The target is peptide chain release factor 1 from Planctomycetota.

Target sequence: MAQCASRRQRRGGPGGQHRNKVETAVVLTHEPTGVAAEANERRSQAENLRVAQFRLRVALALQVRTSPPAERSELWRGRLRGSRIAVNPEHDDFPSLLAEALDVLAAEDWDDAVAAERMGVSRTQLVRLLKHGPAALALLNGARTERGQPPLR

Starting binder sequence: MKNREYFYYLEVVFVALIFEELESEKGKLSKEDKEALKKLKKYNDKMFKENPELKEKYEKMKKKKEE

In silico complex, binder last:
Amino acid sequence: MAQCASRRQRRGGPGGQHRNKVETAVVLTHEPTGVAAEANERRSQAENLRVAQFRLRVALALQVRTSPPAERSELWRGRLRGSRIAVNPEHDDFPSLLAEALDVLAAEDWDDAVAAERMGVSRTQLVRLLKHGPAALALLNGARTERGQPPLR
Amino acid sequence: MKNREYFYYLEVVFVALIFEELESEKGKLSKEDKEALKKLKKYNDKMFKENPELKEKYEKMKKKKEE
């Protein structure tokens, strides 16, 4: 049940009640998996919380595999335009799209051609989506290299 | 636990609880804090609207916290 935990870091000192900038760092931990993310570059704790949540969602997409739905999600279908998938890597939907793509890839034994067909996109568009995720393309390329295939760019 | 969307939406519950804690604090919130909380609320409200069972979980955890 404990899905995420937040820890606010506090610096001691005589002016603690007036020094909220030091107390603005946020670390979120998704307890079932141990995956964590943090943000400390903003002046406000609430802004860092928003950034940390987004970072955690990307980290979960990269590090945690789940069984993909039998059919493309409503979110994925709403983003399809022909054989292309519309993605803005800063949009709140991006981590979910990335996660679904990687889950489908893993379910198809990292066969990018089969995964792309399953998701209704060209292989090029699938790769483009992965390029937006830190290290996401490297996961696919690792599997391709083990099969003796050249890495995708 | 079900699909990836449900798994991600559980984290929304924790963020929503933290958001409530930040809003309930007596000190003044900066303009930046207010704007950030508004964006978080918009996202969480969307997720709760799309996932009513997640909102029910949030409400139960919120009541326990108020004890």

All structures and binding outcomes here come from computational prediction, not from measurement.

The first variant combines K39W and K57V in the binder, and it is a poorer predicted binder than the starting design. K39, on helix 2, lies against the target's R50, while K57, on helix 3, makes no regular contact. Removing a positive charge beside an arginine sounds helpful, yet the variant cannot be placed reliably on the target. Either mutation could be responsible, and neither is kept.

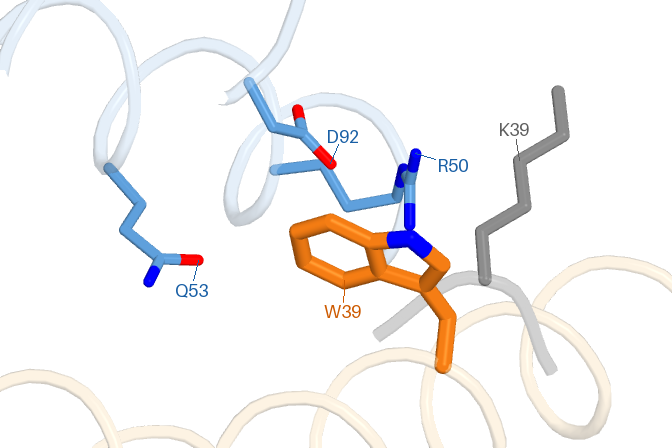
K39W near target R50, Q53 and D92, with the old side chain in gray, the new one in orange and target residues in blue. Each close-up shows one of several predicted models, with close polar atoms joined by dashes; the text counts only contacts that most of the models share.

With Y43Q alone, predicted affinity falls. The tyrosine, on binder helix 2, rests against target Q53, R57 and D92 and hydrogen-bonds to R57. Glutamine can also form hydrogen bonds, but the binding mode becomes uncertain, which suggests that the ring's nonpolar surface is being missed.

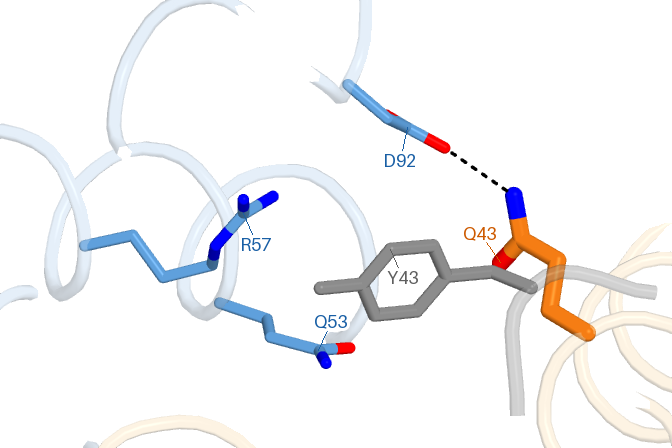
Y43Q beside target Q53, R57 and D92.

Pairing E11M with V15T, both on helix 1, leaves predicted affinity about the same. Where glutamate only grazes the target, methionine settles against its Q53, L56 and R57. Threonine keeps the valine's contacts with target L49 and Q53, reaches L28 and adds a hydrogen bond to Q53. Meanwhile, binder L40 trades target R50 for Q53, and binder D33 loses some contact with S44. The extra contacts bring no net gain, so the starting design remains the running best.

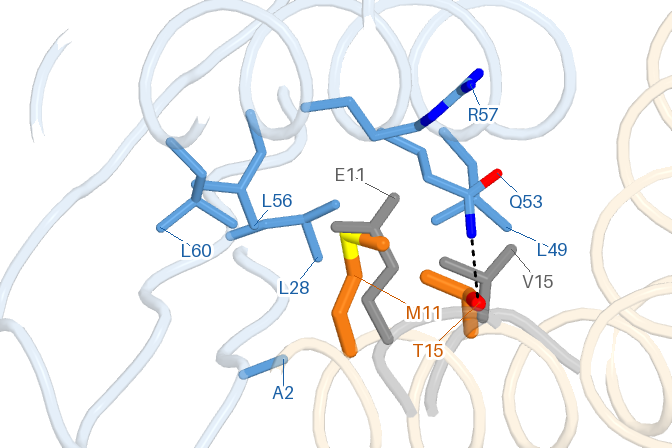
E11M and V15T among target L28, L49, Q53, L56, R57 and L60.

The combination of Y8E and E11K underperforms in silico. Y8, on helix 1, covers target L60 and A99, a nonpolar patch that should suit a ring better than a carboxylate. Lysine at binder position 11 would also bring positive charge near target R57. Both are plausible problems, but no dependable complex emerges and their effects cannot be separated.

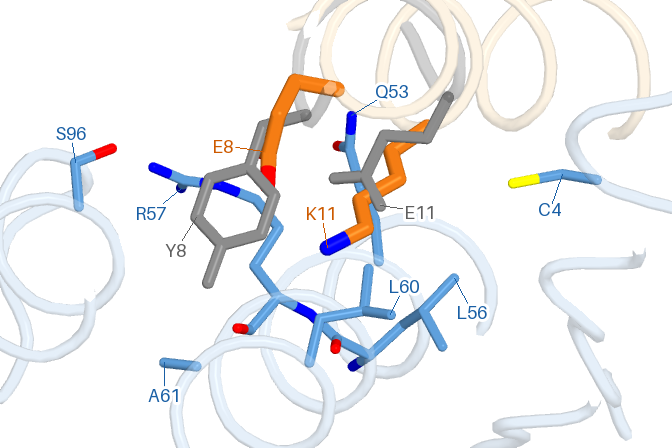
Y8E and E11K laid onto the earlier design's pose, near target Q53, L56, R57 and L60.

E11F by itself is computed to be unfavorable. The glutamate sits loosely by target C4, Q53, L56, R57 and L60, which might look like room for a large hydrophobe, but with phenylalanine the docking becomes unreliable. Since methionine is accommodated here alongside V15T, the trouble may be the ring's rigid bulk.

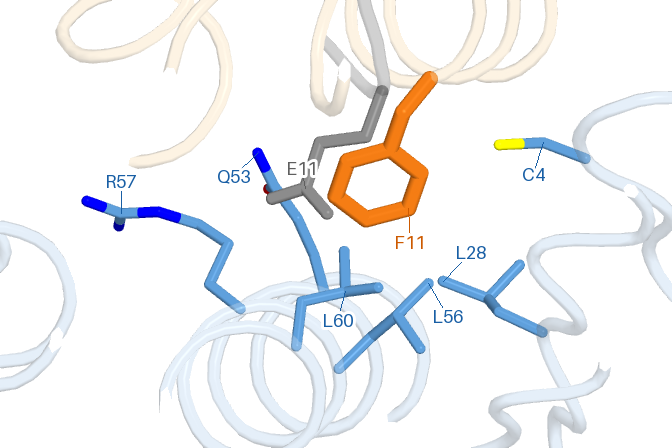
E11F surrounded by target C4, L28, Q53, L56, R57 and L60.

F14Q gives a better predicted binder and becomes the running best. On helix 1, phenylalanine leans on Q3 and C4 near the target's N-terminus, whereas glutamine hydrogen-bonds to the backbone of T29 in a target strand. An amide is a good partner for exposed backbone, which probably explains the gain. Elsewhere, the salt bridges from binder E21 to target R8 and from binder K46 to target D93 disappear, as does the close approach of binder K39 to the like-charged R50.

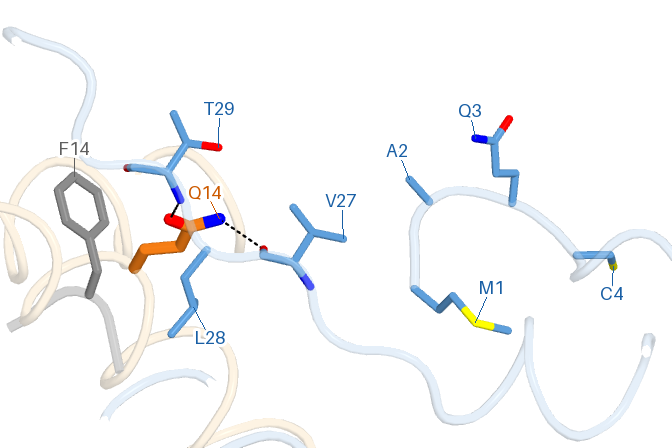
F14Q with target Q3, C4, V27, L28 and T29.

Predicted affinity drops when Y43L, L54V and M61Q are added together. Leucine cannot reproduce the tyrosine's hydrogen bond to target R57. L54 and M61 sit on helix 3 without lasting target contacts, so any effect from them would presumably come through the binder's fold. The variant has no well-defined placement, and the loss cannot be assigned to one mutation.

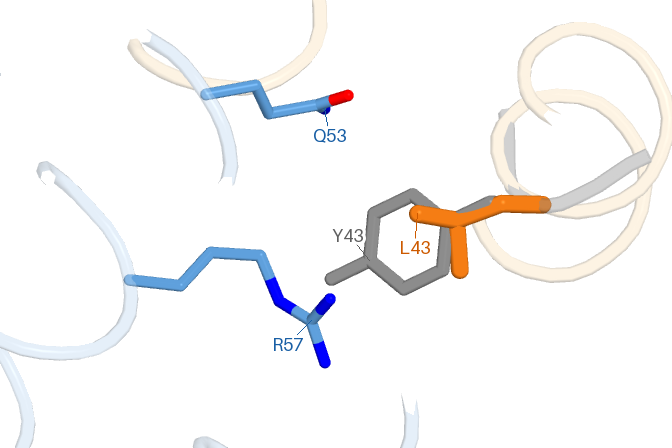
Y43L laid onto the earlier design's pose, next to target Q53 and R57.

F7V underperforms the running best in silico. The phenylalanine, on helix 1, nestles among target H30, P32, T33 and V64. Valine preserves the backbone hydrogen bond to H30, but its side chain meets target L60 and T66 instead. The binder shifts, bringing its R4 near the like-charged target R65 and pulling its V15 off target L28. Valine is probably too small to fill the ring's site.

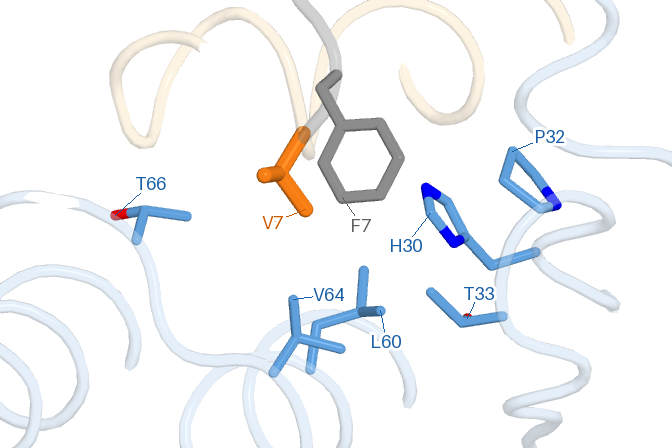
F7V among target H30, P32, T33, L60, V64 and T66.

A variant carrying E11K, L29V and L40F is a far poorer predicted binder. In the running best, E11 touches target L56, L40 on helix 2 lies against target L49 and R50, and L29 is a loop residue with no consistent contact. No credible binding mode remains. Charge repulsion at position 11 and crowding at position 40 are both possible, though neither is isolated.

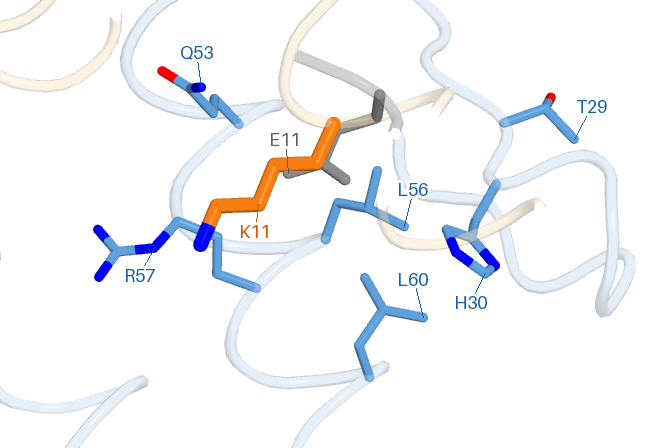
E11K laid onto the earlier design's pose, near target Q53, L56, R57 and L60.

With Y43D, predicted affinity falls sharply. Aspartate might seem a natural partner for target R57, but it is much shorter than tyrosine, cannot cover Q53 in the same way and brings negative charge toward target D92. The complex becomes uncertain, as with glutamine, again suggesting a need for nonpolar surface at this position.

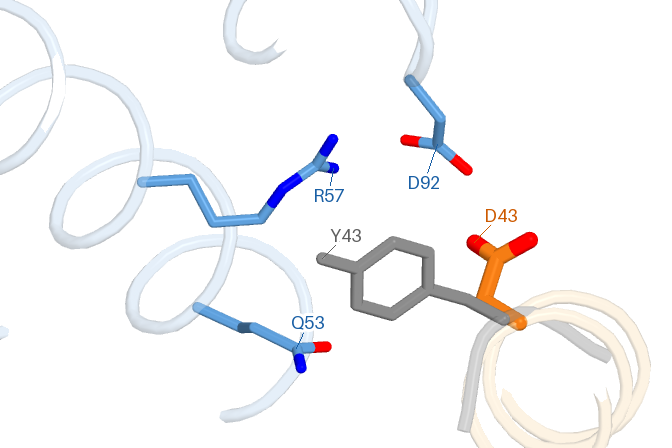
Y43D laid onto the earlier design's pose, with target Q53, R57 and D92.

L10K is computed to be unfavorable. The leucine on helix 1 touches target P32, while lysine finds no lasting partner, and binder V15 also loses contact with target L28. A proline ring offers a small nonpolar surface, which leucine likely covers better than a charged, mobile side chain.

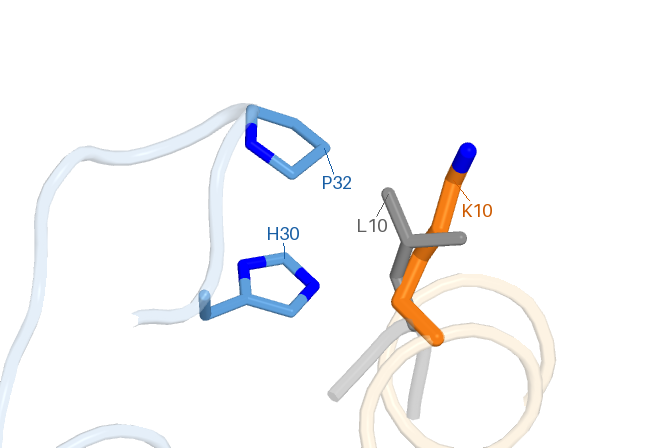
L10K near target H30 and P32.

L40W underperforms by a wide margin in silico. Leucine fits against L49 and R50 on a target helix, and with tryptophan the binder has no reliable position. The indole is probably too large for the gap between the helices, which would also fit the loss in the variant containing L40F.

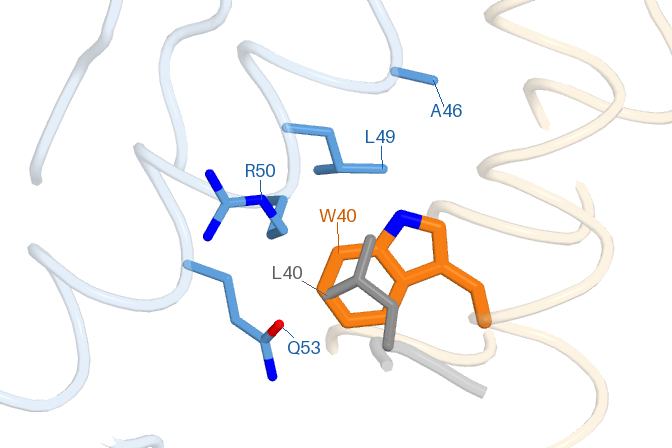
L40W facing target A46, L49, R50 and Q53.

Together, N3E, Y9R and K28E make predicted affinity rise sharply, and all three are carried into the new running best. Only position 9, on helix 1, touches the target: tyrosine brushes S96, while arginine hydrogen-bonds to it, despite sitting near the like-charged target R57. The binder also repositions, so that its R4 reaches target P69, its Y8 reaches T66 and its Q14 reaches C4, while its D33 leaves A46. The two glutamates could act through overall charge or helix stability, so no single mutation gets the credit.

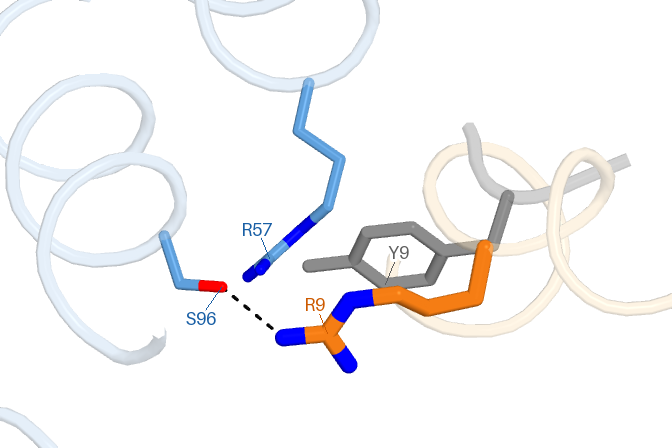
Y9R with target R57 and S96.

The set F7V, Q14M and V15T is computed to be strongly unfavorable. All three alter the binding face of helix 1. F7V removes a ring that now touches target T66 as well as H30, P32, T33 and V64. Q14M removes the amide that bonds to the target's T29 backbone, and V15T puts a hydroxyl beside target L28 and L49. The modelled complex is too uncertain to show which matters most.

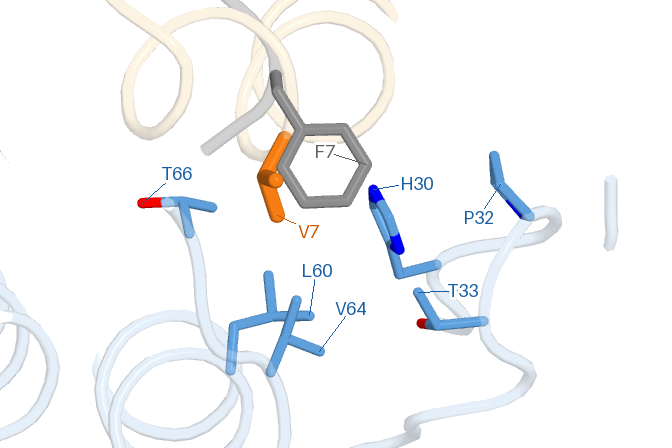
F7V, one of this variant's mutations, near target H30, P32, T33, V64 and T66.

F7V alone, on this same running best, is also a much poorer predicted binder. Without the ring against target H30, P32, T33, V64 and T66, no trustworthy placement is found. This mutation is therefore enough to cause a large loss, and its cost in two backgrounds points to F7 as an anchor.

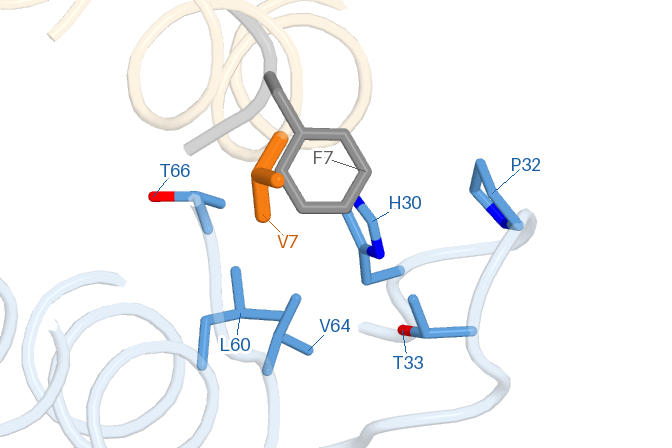
F7V on its own, with target H30, P32, T33, L60, V64 and T66.

R9L lowers predicted affinity steeply. Leucine removes the like-charge pairing with target R57, but it also gives up the hydrogen bond to S96 and makes no regular contact of its own. Binder R4, F7 and L10 lose their contacts with target P69, T66 and P32, respectively. The long, polar arginine seems to help seat this end of helix 1, though this comparison is with leucine and does not measure its advantage over the original tyrosine.

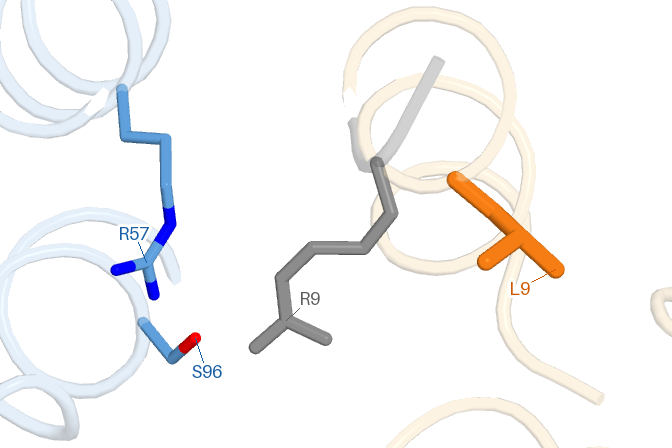
R9L beside target R57 and S96.

E21Q with Y43L outperforms in silico, and both mutations join the running best. E21, on helix 1, only skims target R8, and glutamine has no persistent contact. L43 stays against target D92 but gives up the tyrosine's contact with Q53 and its hydrogen bond to R57. Binder R9 also loses its bond to target S96, and binder Q14 leaves C4. These contacts do not explain the gain, and neither mutation is tested alone. Still, the tyrosine's hydrogen bond is evidently dispensable here, and the earlier loss with Y43L may reflect its companion mutations or the different background.

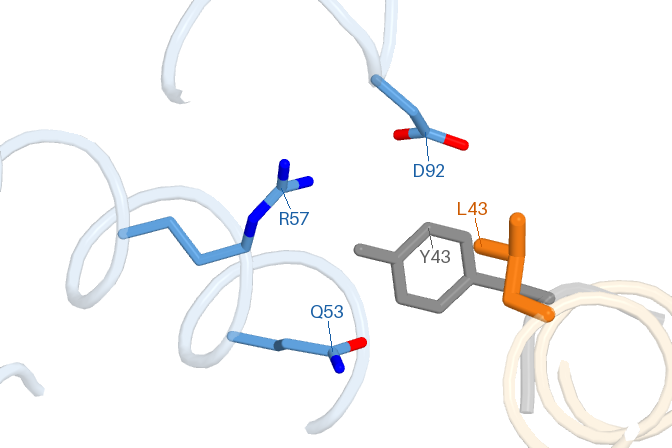
Y43L near target Q53, R57 and D92.

Combining V15T, L22I and L40I yields a far poorer predicted binder. V15 contacts target L28, L49 and Q53, L22 contacts Q45 and A46, and L40 contacts L49 and R50, so all three bear on the same target helix. The variant cannot be docked with any certainty. Threonine adds polarity, and isoleucine branches closer to the backbone than leucine, either of which could disturb a snug fit.

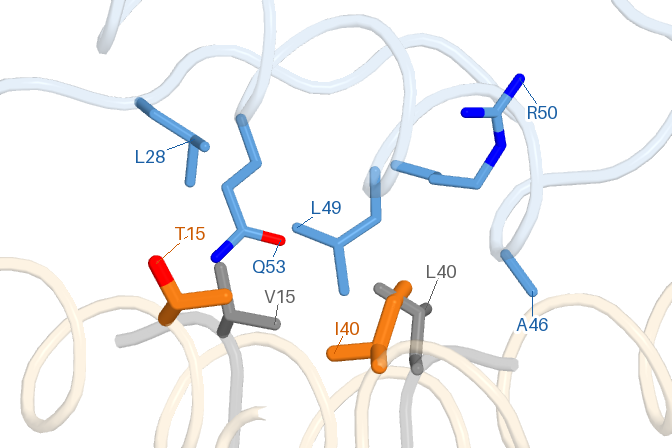
V15T and L40I around target L28, A46, L49, R50 and Q53.

With only V15T and L40I, predicted affinity falls, though less severely. I40 still meets target L49 and R50, and T15 keeps L49 and Q53 but loses L28. The salt bridge from binder E32 to target R43 also goes. The two mutations cannot be judged separately, but the milder outcome suggests that L22I adds to the loss when all three are present.

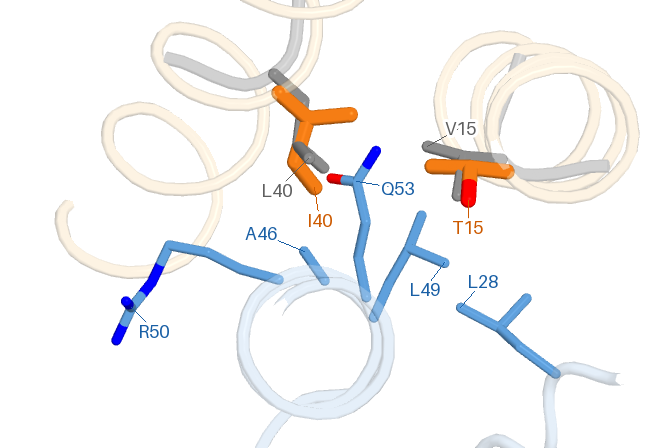
V15T and L40I, without L22I, near target L28, L49, R50 and Q53.

The best design overall carries N3E, Y9R, F14Q, E21Q, K28E and Y43L. It is a far better predicted binder than the start, with a confidently modelled interface.

Final binder sequence: MKEREYFYRLEVVQVALIFEQLESEKGELSKEDKEALKKLKKLNDKMFKENPELKEKYEKMKKKKEE

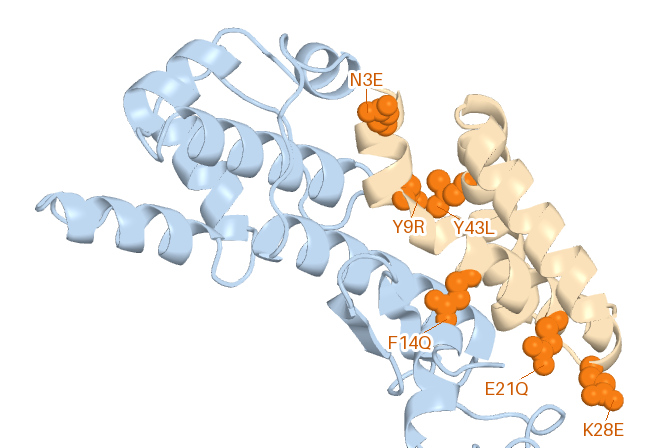
The whole final complex, with the target in pale blue, the binder in pale orange and side chains that differ from the start as orange spheres.

For this target, the predictions favor a binder whose helix 1 carries most of the interface. They favor a large ring at position 7 against target H30, P32, T33, V64 and T66, glutamine at 14 for the T29 backbone, leucine at 10 over P32, and arginine over leucine at 9. The final model also uses binder Y8 against target L60 and A99, with binder R4 and Y8 both bonding to D103, although neither position is tested alone. Glutamate at 11 hydrogen-bonds to target Q53, and methionine appears tolerable there.

Along the target helix from Q45 to Q53, the predictions favor keeping the binder's moderately sized aliphatic residues, V15, L22 and L40. Nearby, binder E32 and D33 pair with target R43 and S44. Position 43 does best with substantial nonpolar surface, from tyrosine or, in the final background, leucine.

The changes to avoid, by these predictions, are shrinking F7 to valine, lysine at 10, leucine at 9, glutamine or aspartate at 43, and bulky rings at 11 or 40. Lysine at 11 and isoleucine at 22 or 40 are also suspect, though they appear only in combination with other mutations.